# A nanobody against archaeal translation initiation factor 5A

The target, archaeal translation initiation factor 5A: MSQEQVEAKHFKKGSYIMIDEVPCRVVDNAKSAPGKHGHLKCKIEAIGIIDNKKRMIMKPGPAKIPSPIVDKRVGQVVSISGDTAQLMDMTTYELFETQIPDEFKSAVQEGKEVDYWVIATVKAIMGVR

The starting nanobody: EVQLAESGGGLVEPGGSLRLSCAASGRISKIALMGWGRQAPGKQRELVATITSSGVTNYVDSVKGRFTISRDNAKNTVYLQMNSLKPEDTAVYYCNAIAKLYSGKLVTSWGQGTQVTVSS

Computed backbone of the complex, before any changes:
Amino acid sequence: MSQEQVEAKHFKKGSYIMIDEVPCRVVDNAKSAPGKHGHLKCKIEAIGIIDNKKRMIMKPGPAKIPSPIVDKRVGQVVSISGDTAQLMDMTTYELFETQIPDEFKSAVQEGKEVDYWVIATVKAIMGVR
Amino acid sequence: EVQLAESGGGLVEPGGSLRLSCAASGRISKIALMGWGRQAPGKQRELVATITSSGVTNYVDSVKGRFTISRDNAKNTVYLQMNSLKPEDTAVYYCNAIAKLYSGKLVTSWGQGTQVTVSS
């Protein structure tokens, strides 16, 4: 199972949350008391893990929201083709391709080890060693 | 399909040296990466050293300074010079290659292994 259902009130800074099917990291969860219209609300702000875009949702505290499981792995760059790197996982030796984020374009080189994450079936480079 | 032929394993005392070699053959456009993995009894196989076609090397920490990987691109052959061997280095050593077939597809191949035993 690649994700869990978590109540909105339980997300903390640094938690992972799916917003509009995009995996995000929570940066704030502001909780407000029920008003005249009667609902405890969580204002959750998060940043997309891959696209770095800010997102915000408002949900009742008991509302269930998917929380993706993040699997942090190490890969080695086997080859580079344009903006795409061919990587080998250093534990399973599985070969796969992924886009090289702009911020890592100069650092990603053949033979280098990279940190990558598996999030909701997506594999994304998050660092270069 | 890629075939890998390993040689050079054996029995050695602690502190000794061995040199492994492995030749790759087959219907291959390019060998992007060659390397050596090892598997001790009851453990998972681990890559210990790799070398790209341009000569960039990578080592796990446990062998840095003791093992040296090198490669002869003209012969599609990879070598592992193992110095200062320790009992913990005892394992079956497997040659590894990541090759680009003429179709453009990358494939991983492993050899059948050569035993290295470091006995105290």

Numbering is sequential along each chain and follows no antibody scheme. The site lies mostly on the target's strands, where nonpolar V78, M88, Y93 and L95 sit alongside polar Q76, S79 and Q86. Target E110, G111 and E113 form an acidic stretch.

Initially, binder L33 and I98 cover target V78, while framework R45, L47 and W110 engage target Y93. In CDR2, T50 hydrogen-bonds to target Q76. All structures and binding outcomes here are computed rather than measured.

## 1. T52K + N58H

This double CDR2 mutant is predicted to bind far more weakly than the starting design, which remains the incumbent. Binder T52 rests against target E110, and N58 grazes Q76, G111 and E113. Lysine might seem a natural partner for glutamate, but the mutant cannot be placed reliably, so its contacts are unknown.

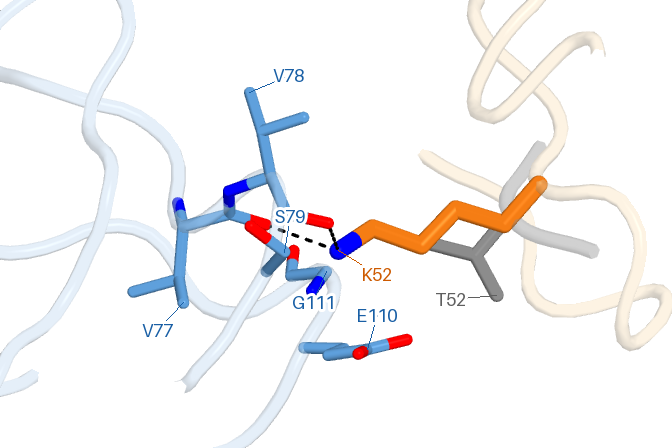
Binder T52K near target E110 and G111, with the old side chain gray, the new one orange and target residues blue. Each close-up shows one of several predicted models, with close polar atoms joined by dashes; only those that persist from model to model count as bonds in the text.

## 2. A32T + L106I

Predicted affinity falls. In the incumbent, A32 of CDR1 brushes target V78, and L106 of CDR3 lies against target Q86. Both replacements branch close to the backbone and may fit less easily, though no dependable pose emerges to test that idea.

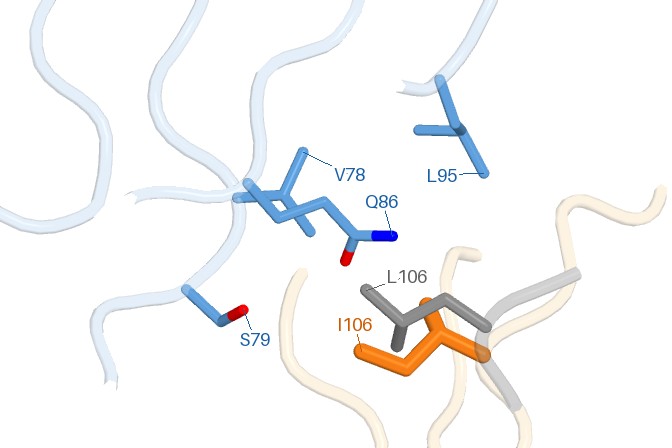
Binder L106I beside target V78, S79, Q86 and L95.

## 3. T50H + T52Q

The mutant is predicted to bind more weakly. Larger side chains replace the CDR2 threonines that hydrogen-bond to target Q76 and lean on E110. Crowding is plausible, but the new arrangement is uncertain and neither mutation can be singled out.

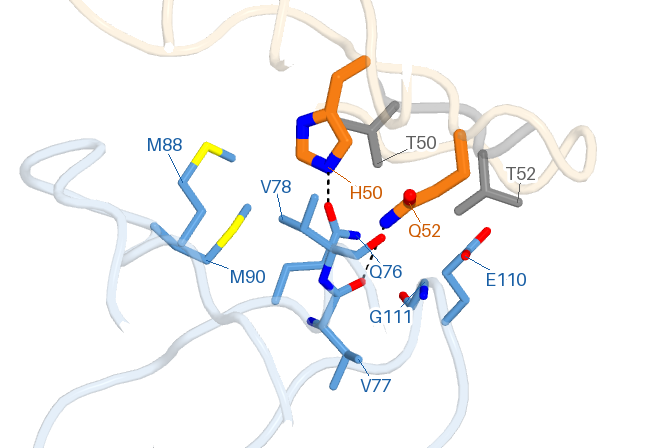
Binder T50H and T52Q with target Q76, V78, E110 and G111.

## 4. V56I + V107L

Enlarging these valines lowers predicted affinity. Binder V56 in CDR2 skims target E110 and G111, while V107 in CDR3 just reaches L95. Such faint contacts do not explain the loss, and the mutant has no clear placement.

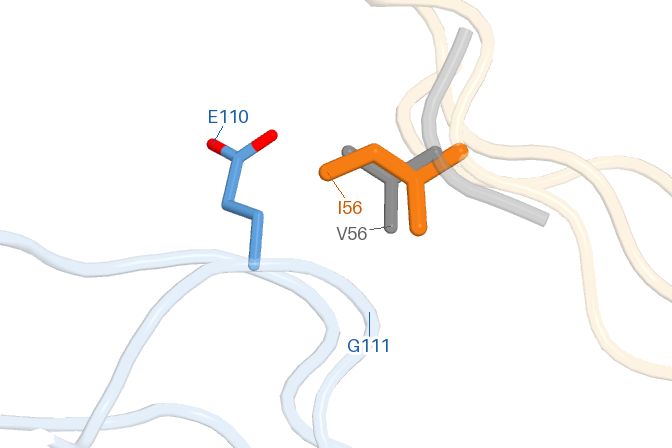
Binder V56I next to target E110 and G111.

## 5. S53D + N58P

Weaker binding is predicted for this CDR2 pair. Binder S53 lies at the fringe of target E110, which could repel an aspartate. Proline could distort the backbone where binder N58 approaches target G111. Without a trustworthy pose, both explanations remain conjecture.

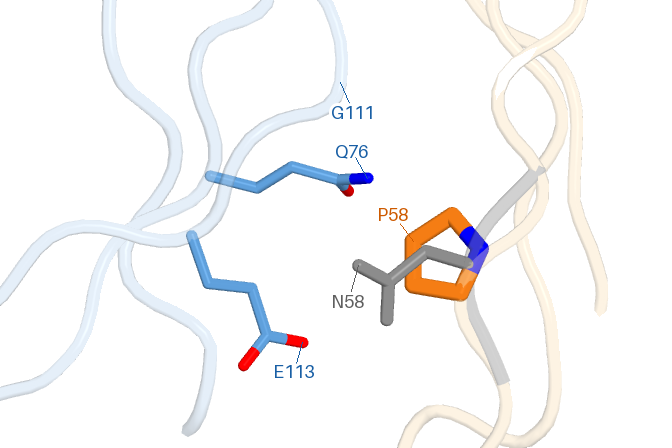
Binder N58P with target Q76, G111 and E113.

## 6. L33P + L106R

Predicted affinity falls, leaving the starting design as the incumbent. The mutations remove the leucines that meet target V78 from CDR1 and Q86 from CDR3. Lost nonpolar packing is a reasonable inference, although the mutant's position is unresolved.

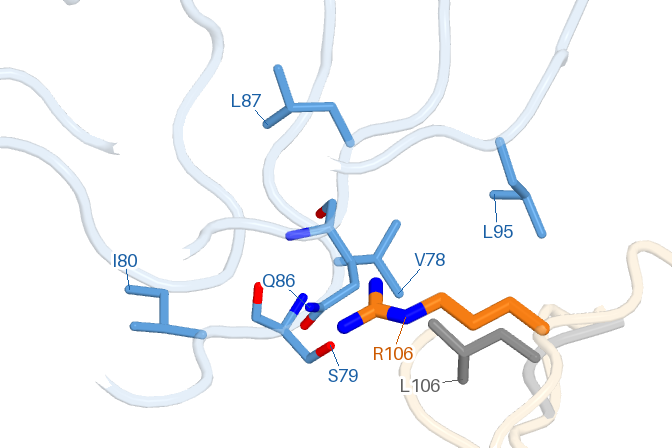
Binder L106R, laid onto the incumbent's pose, near target V78, S79, Q86 and L95.

## 7. I31V + L106F

This mutant is predicted to bind more tightly and becomes the incumbent. Where binder L106 meets target Q86, F106 also covers S79, suggesting that a broad ring suits this surface. Position 31 in CDR1 makes no lasting contact before or after, but neighboring K30 gains a salt bridge to target E110. Either mutation could therefore contribute.

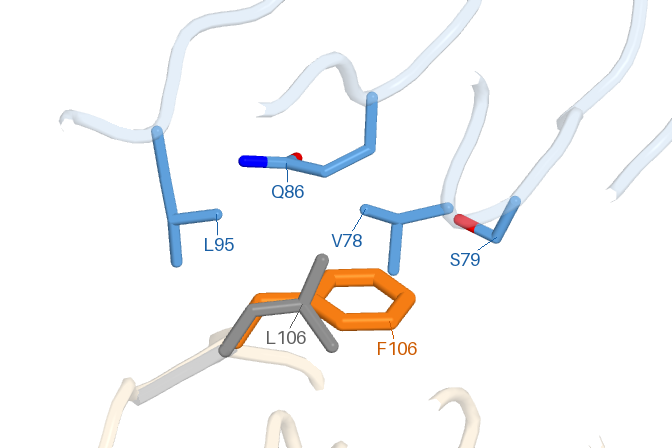
Binder L106F beside target V78, S79, Q86 and L95.

## 8. T52K + F106L

Predicted affinity falls sharply. The mutant gives up the ring against target S79 and Q86, and puts lysine where binder T52 now only skims E110 and G111. No reliable pose results. Both mutants containing K52 fare very badly, which casts suspicion on lysine without isolating its effect.

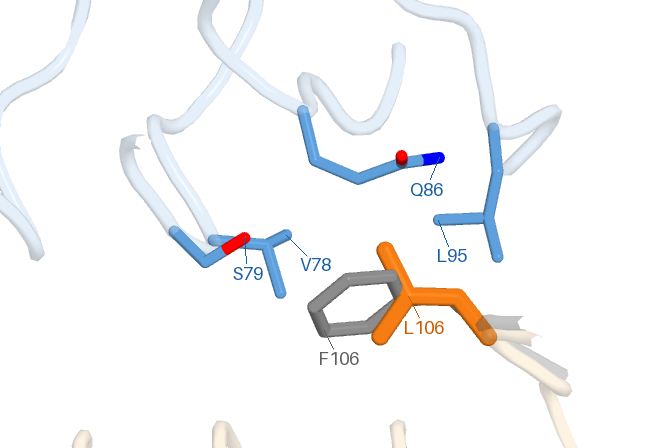
Binder F106L, superimposed on the incumbent's pose, with target V78, S79, Q86 and L95.

## 9. I98R

This single CDR3 mutant is predicted to bind far more weakly. Binder I98 nestles among target V78, M88 and L95. The mutant's geometry is uncertain, but the likely problem is a long, charged side chain in a nonpolar patch that offers no compensation for shedding its water.

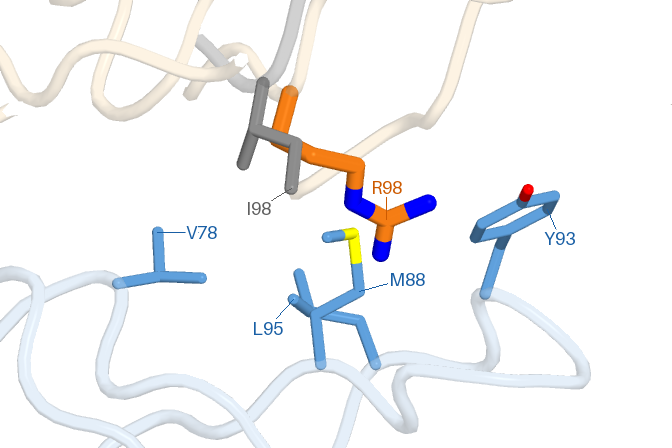
Binder I98R among target V78, M88, Y93 and L95.

## 10. T108N

Predicted affinity rises, and the mutation is carried forward. In CDR3, T108 only grazes target Y93 and L95, whereas N108 hydrogen-bonds to the Y93 backbone and sits against L95. Asparagine's amide extends farther than threonine's hydroxyl, apparently enough to make the bond. The gain comes despite loss of the salt bridge between binder K30 and target E110.

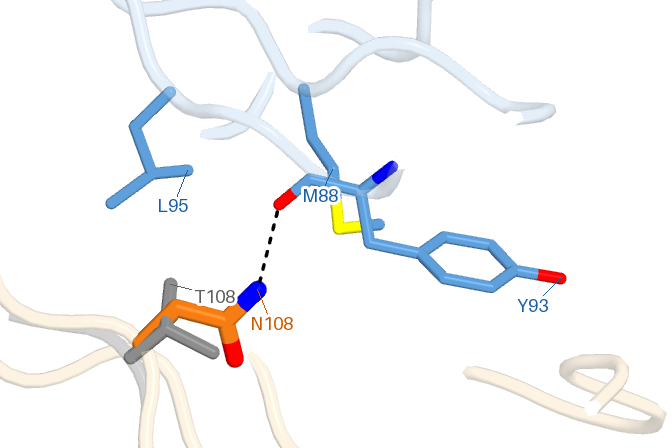
Binder T108N with target M88, Y93 and L95.

## 11. T52S + N108T

The pair is predicted to weaken binding. Binder S52, like T52, scarcely reaches target E110 and G111, while T108 lacks the bond to the Y93 backbone. Binder L47 also loses target M88. The K30 salt bridge returns, and binder L33 and T50 settle against target Q76, but these gains seem insufficient. The result agrees with the benefit of T108N alone, though serine may play a part.

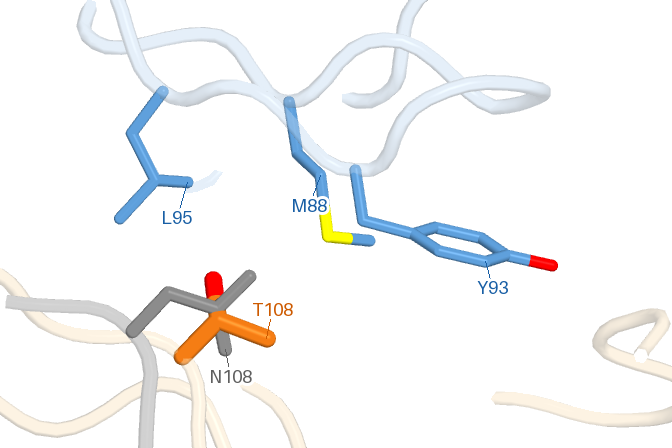
Binder N108T beside target M88, Y93 and L95.

## 12. T52V + I98V

Tighter binding is predicted, making this the incumbent. At binder position 52, exchanging a hydroxyl for a methyl turns a glancing contact into packing against target E110 and G111. The smaller V98 keeps target V78 and L95 but releases M88, which binder L33 now reaches. The nonpolar patch thus stays covered, although credit cannot be divided between the mutations.

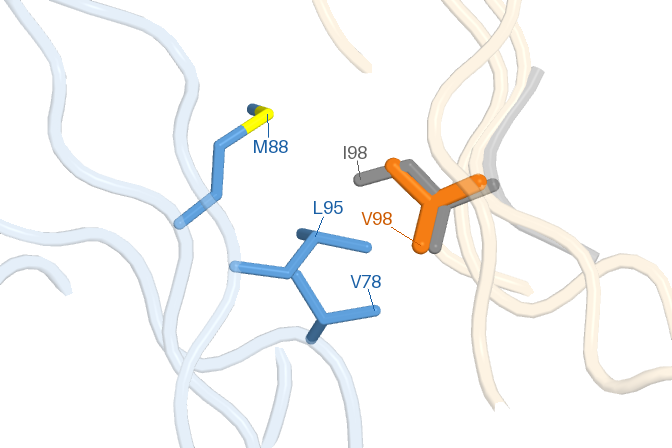
Binder I98V with target V78, M88 and L95.

## 13. S53K

Predicted affinity is essentially unchanged, and the incumbent stays. In CDR2, S53 brushes target E110, but K53 finds no steady partner despite its opposite charge, perhaps remaining in solvent. Elsewhere, binder K30 gains a hydrogen bond to target S79 and binder A32 closes on V78, with no evident net benefit.

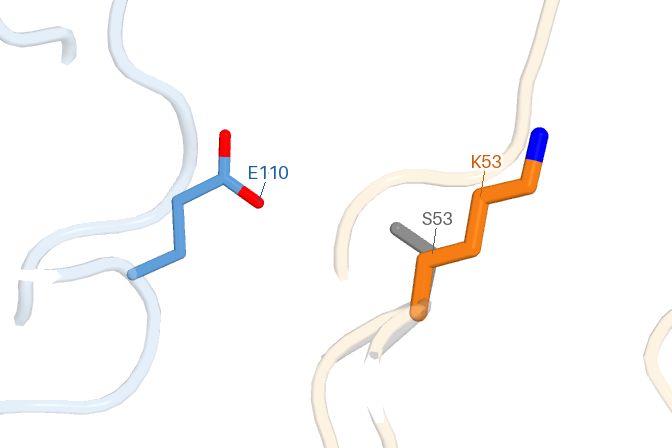
Binder S53K near target E110.

## 14. L33Y + N108S

Predicted affinity falls steeply. In CDR1, Y33 retains leucine's contacts with target V78 and M88 and adds packing and a hydrogen bond at Q76. Binder S108 still meets target L95 but lacks the Y93 backbone bond.

Binder R45 gains a backbone hydrogen bond to target Y93, yet L47 loses target M88, and V52 and V56 lose G111. The bulky tyrosine may displace neighboring contacts, while serine is probably too short to substitute for asparagine.

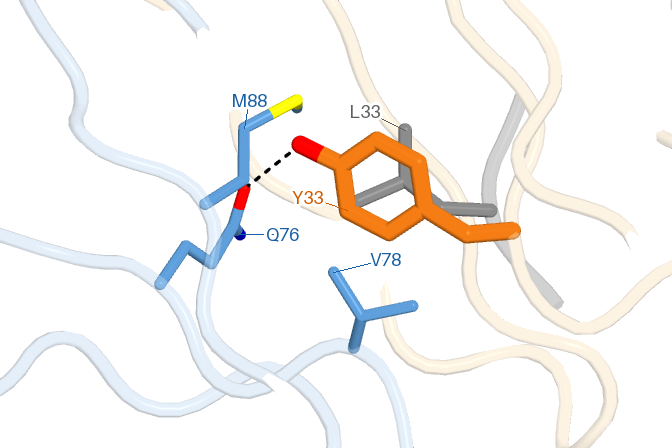
Binder L33Y with target Q76, V78 and M88.

## 15. N58F

The mutant is predicted to bind about as tightly as the incumbent and is not retained. Binder N58 in CDR2 by now hydrogen-bonds to the backbone of target G111, whereas F58 lies against M90 and E113. Binder R45 gains a backbone bond to target Y93 as L47 loses M88. These exchanges appear to balance.

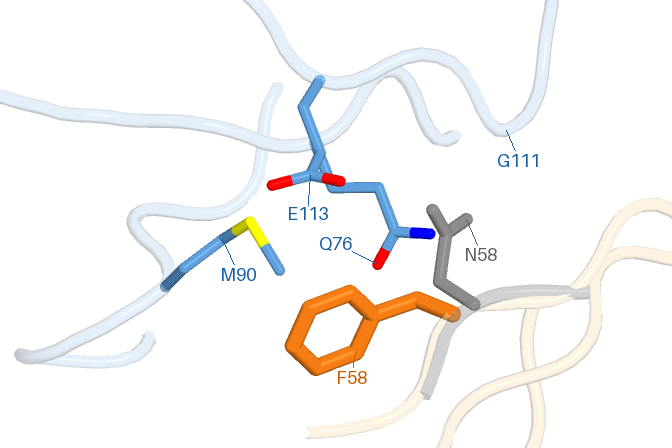
Binder N58F among target Q76, M90, G111 and E113.

## 16. A32Y + F106E

Predicted affinity falls. Binder Y32 covers target V78 and S79, where alanine only grazes V78. Binder E106 trades the ring's packing on S79 and Q86 for a hydrogen bond to Q86, and comes close to target E97. Repulsion between the glutamates and loss of the ring may outweigh the new contacts.

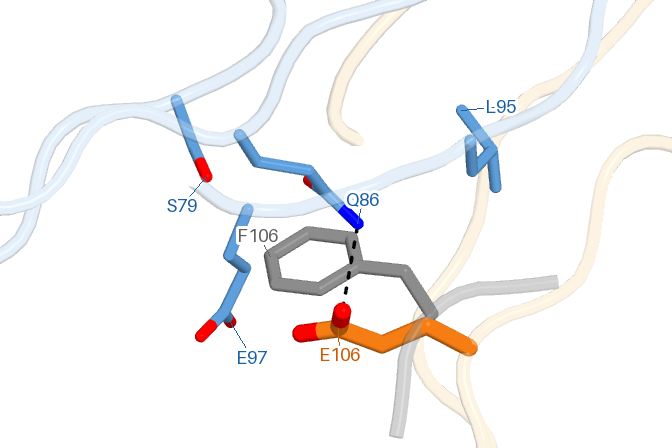
Binder F106E with target S79, Q86, L95 and E97.

## The resulting design

The best design overall is mutant 12, carrying I31V + T52V + I98V + L106F + T108N. It is predicted to bind far more tightly than the start, with moderate confidence in the modelled interface.

Its sequence: EVQLAESGGGLVEPGGSLRLSCAASGRISKVALMGWGRQAPGKQRELVATIVSSGVTNYVDSVKGRFTISRDNAKNTVYLQMNSLKPEDTAVYYCNAVAKLYSGKFVNSWGQGTQVTVSS

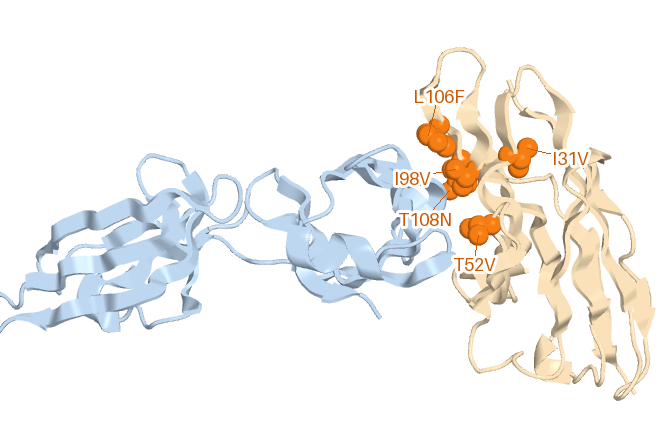
The whole final complex, with the target pale blue, the binder pale orange and side chains that differ from the start as orange spheres.

## What the target wants

The predictions favor nonpolar coverage of target V78, M88, Y93 and L95, supplied by binder L33 and V98 together with framework L47 and W110. Around this patch they favor an aromatic ring at binder position 106 against target S79 and Q86, and a compact valine at 52 that joins V56 against target G111. The support for V52, V98 and F106 comes from paired mutations.

The favored polar side chains have definite partners. Binder N108 reaches the backbone of target Y93, the one gain isolated by a single mutation, and T50 bonds to target Q76. Binder N58 bonds to the backbone of target G111, though phenylalanine serves about equally well there.

The predictions argue most directly against arginine at binder position 98. Paired mutations also caution against lysine at 52, either charge at 106, proline or tyrosine at 33, and shorter side chains at 108. Adding lysine near target E110 brings no predicted gain in any mutant tried, so close fit appears a better guide here than opposite charge.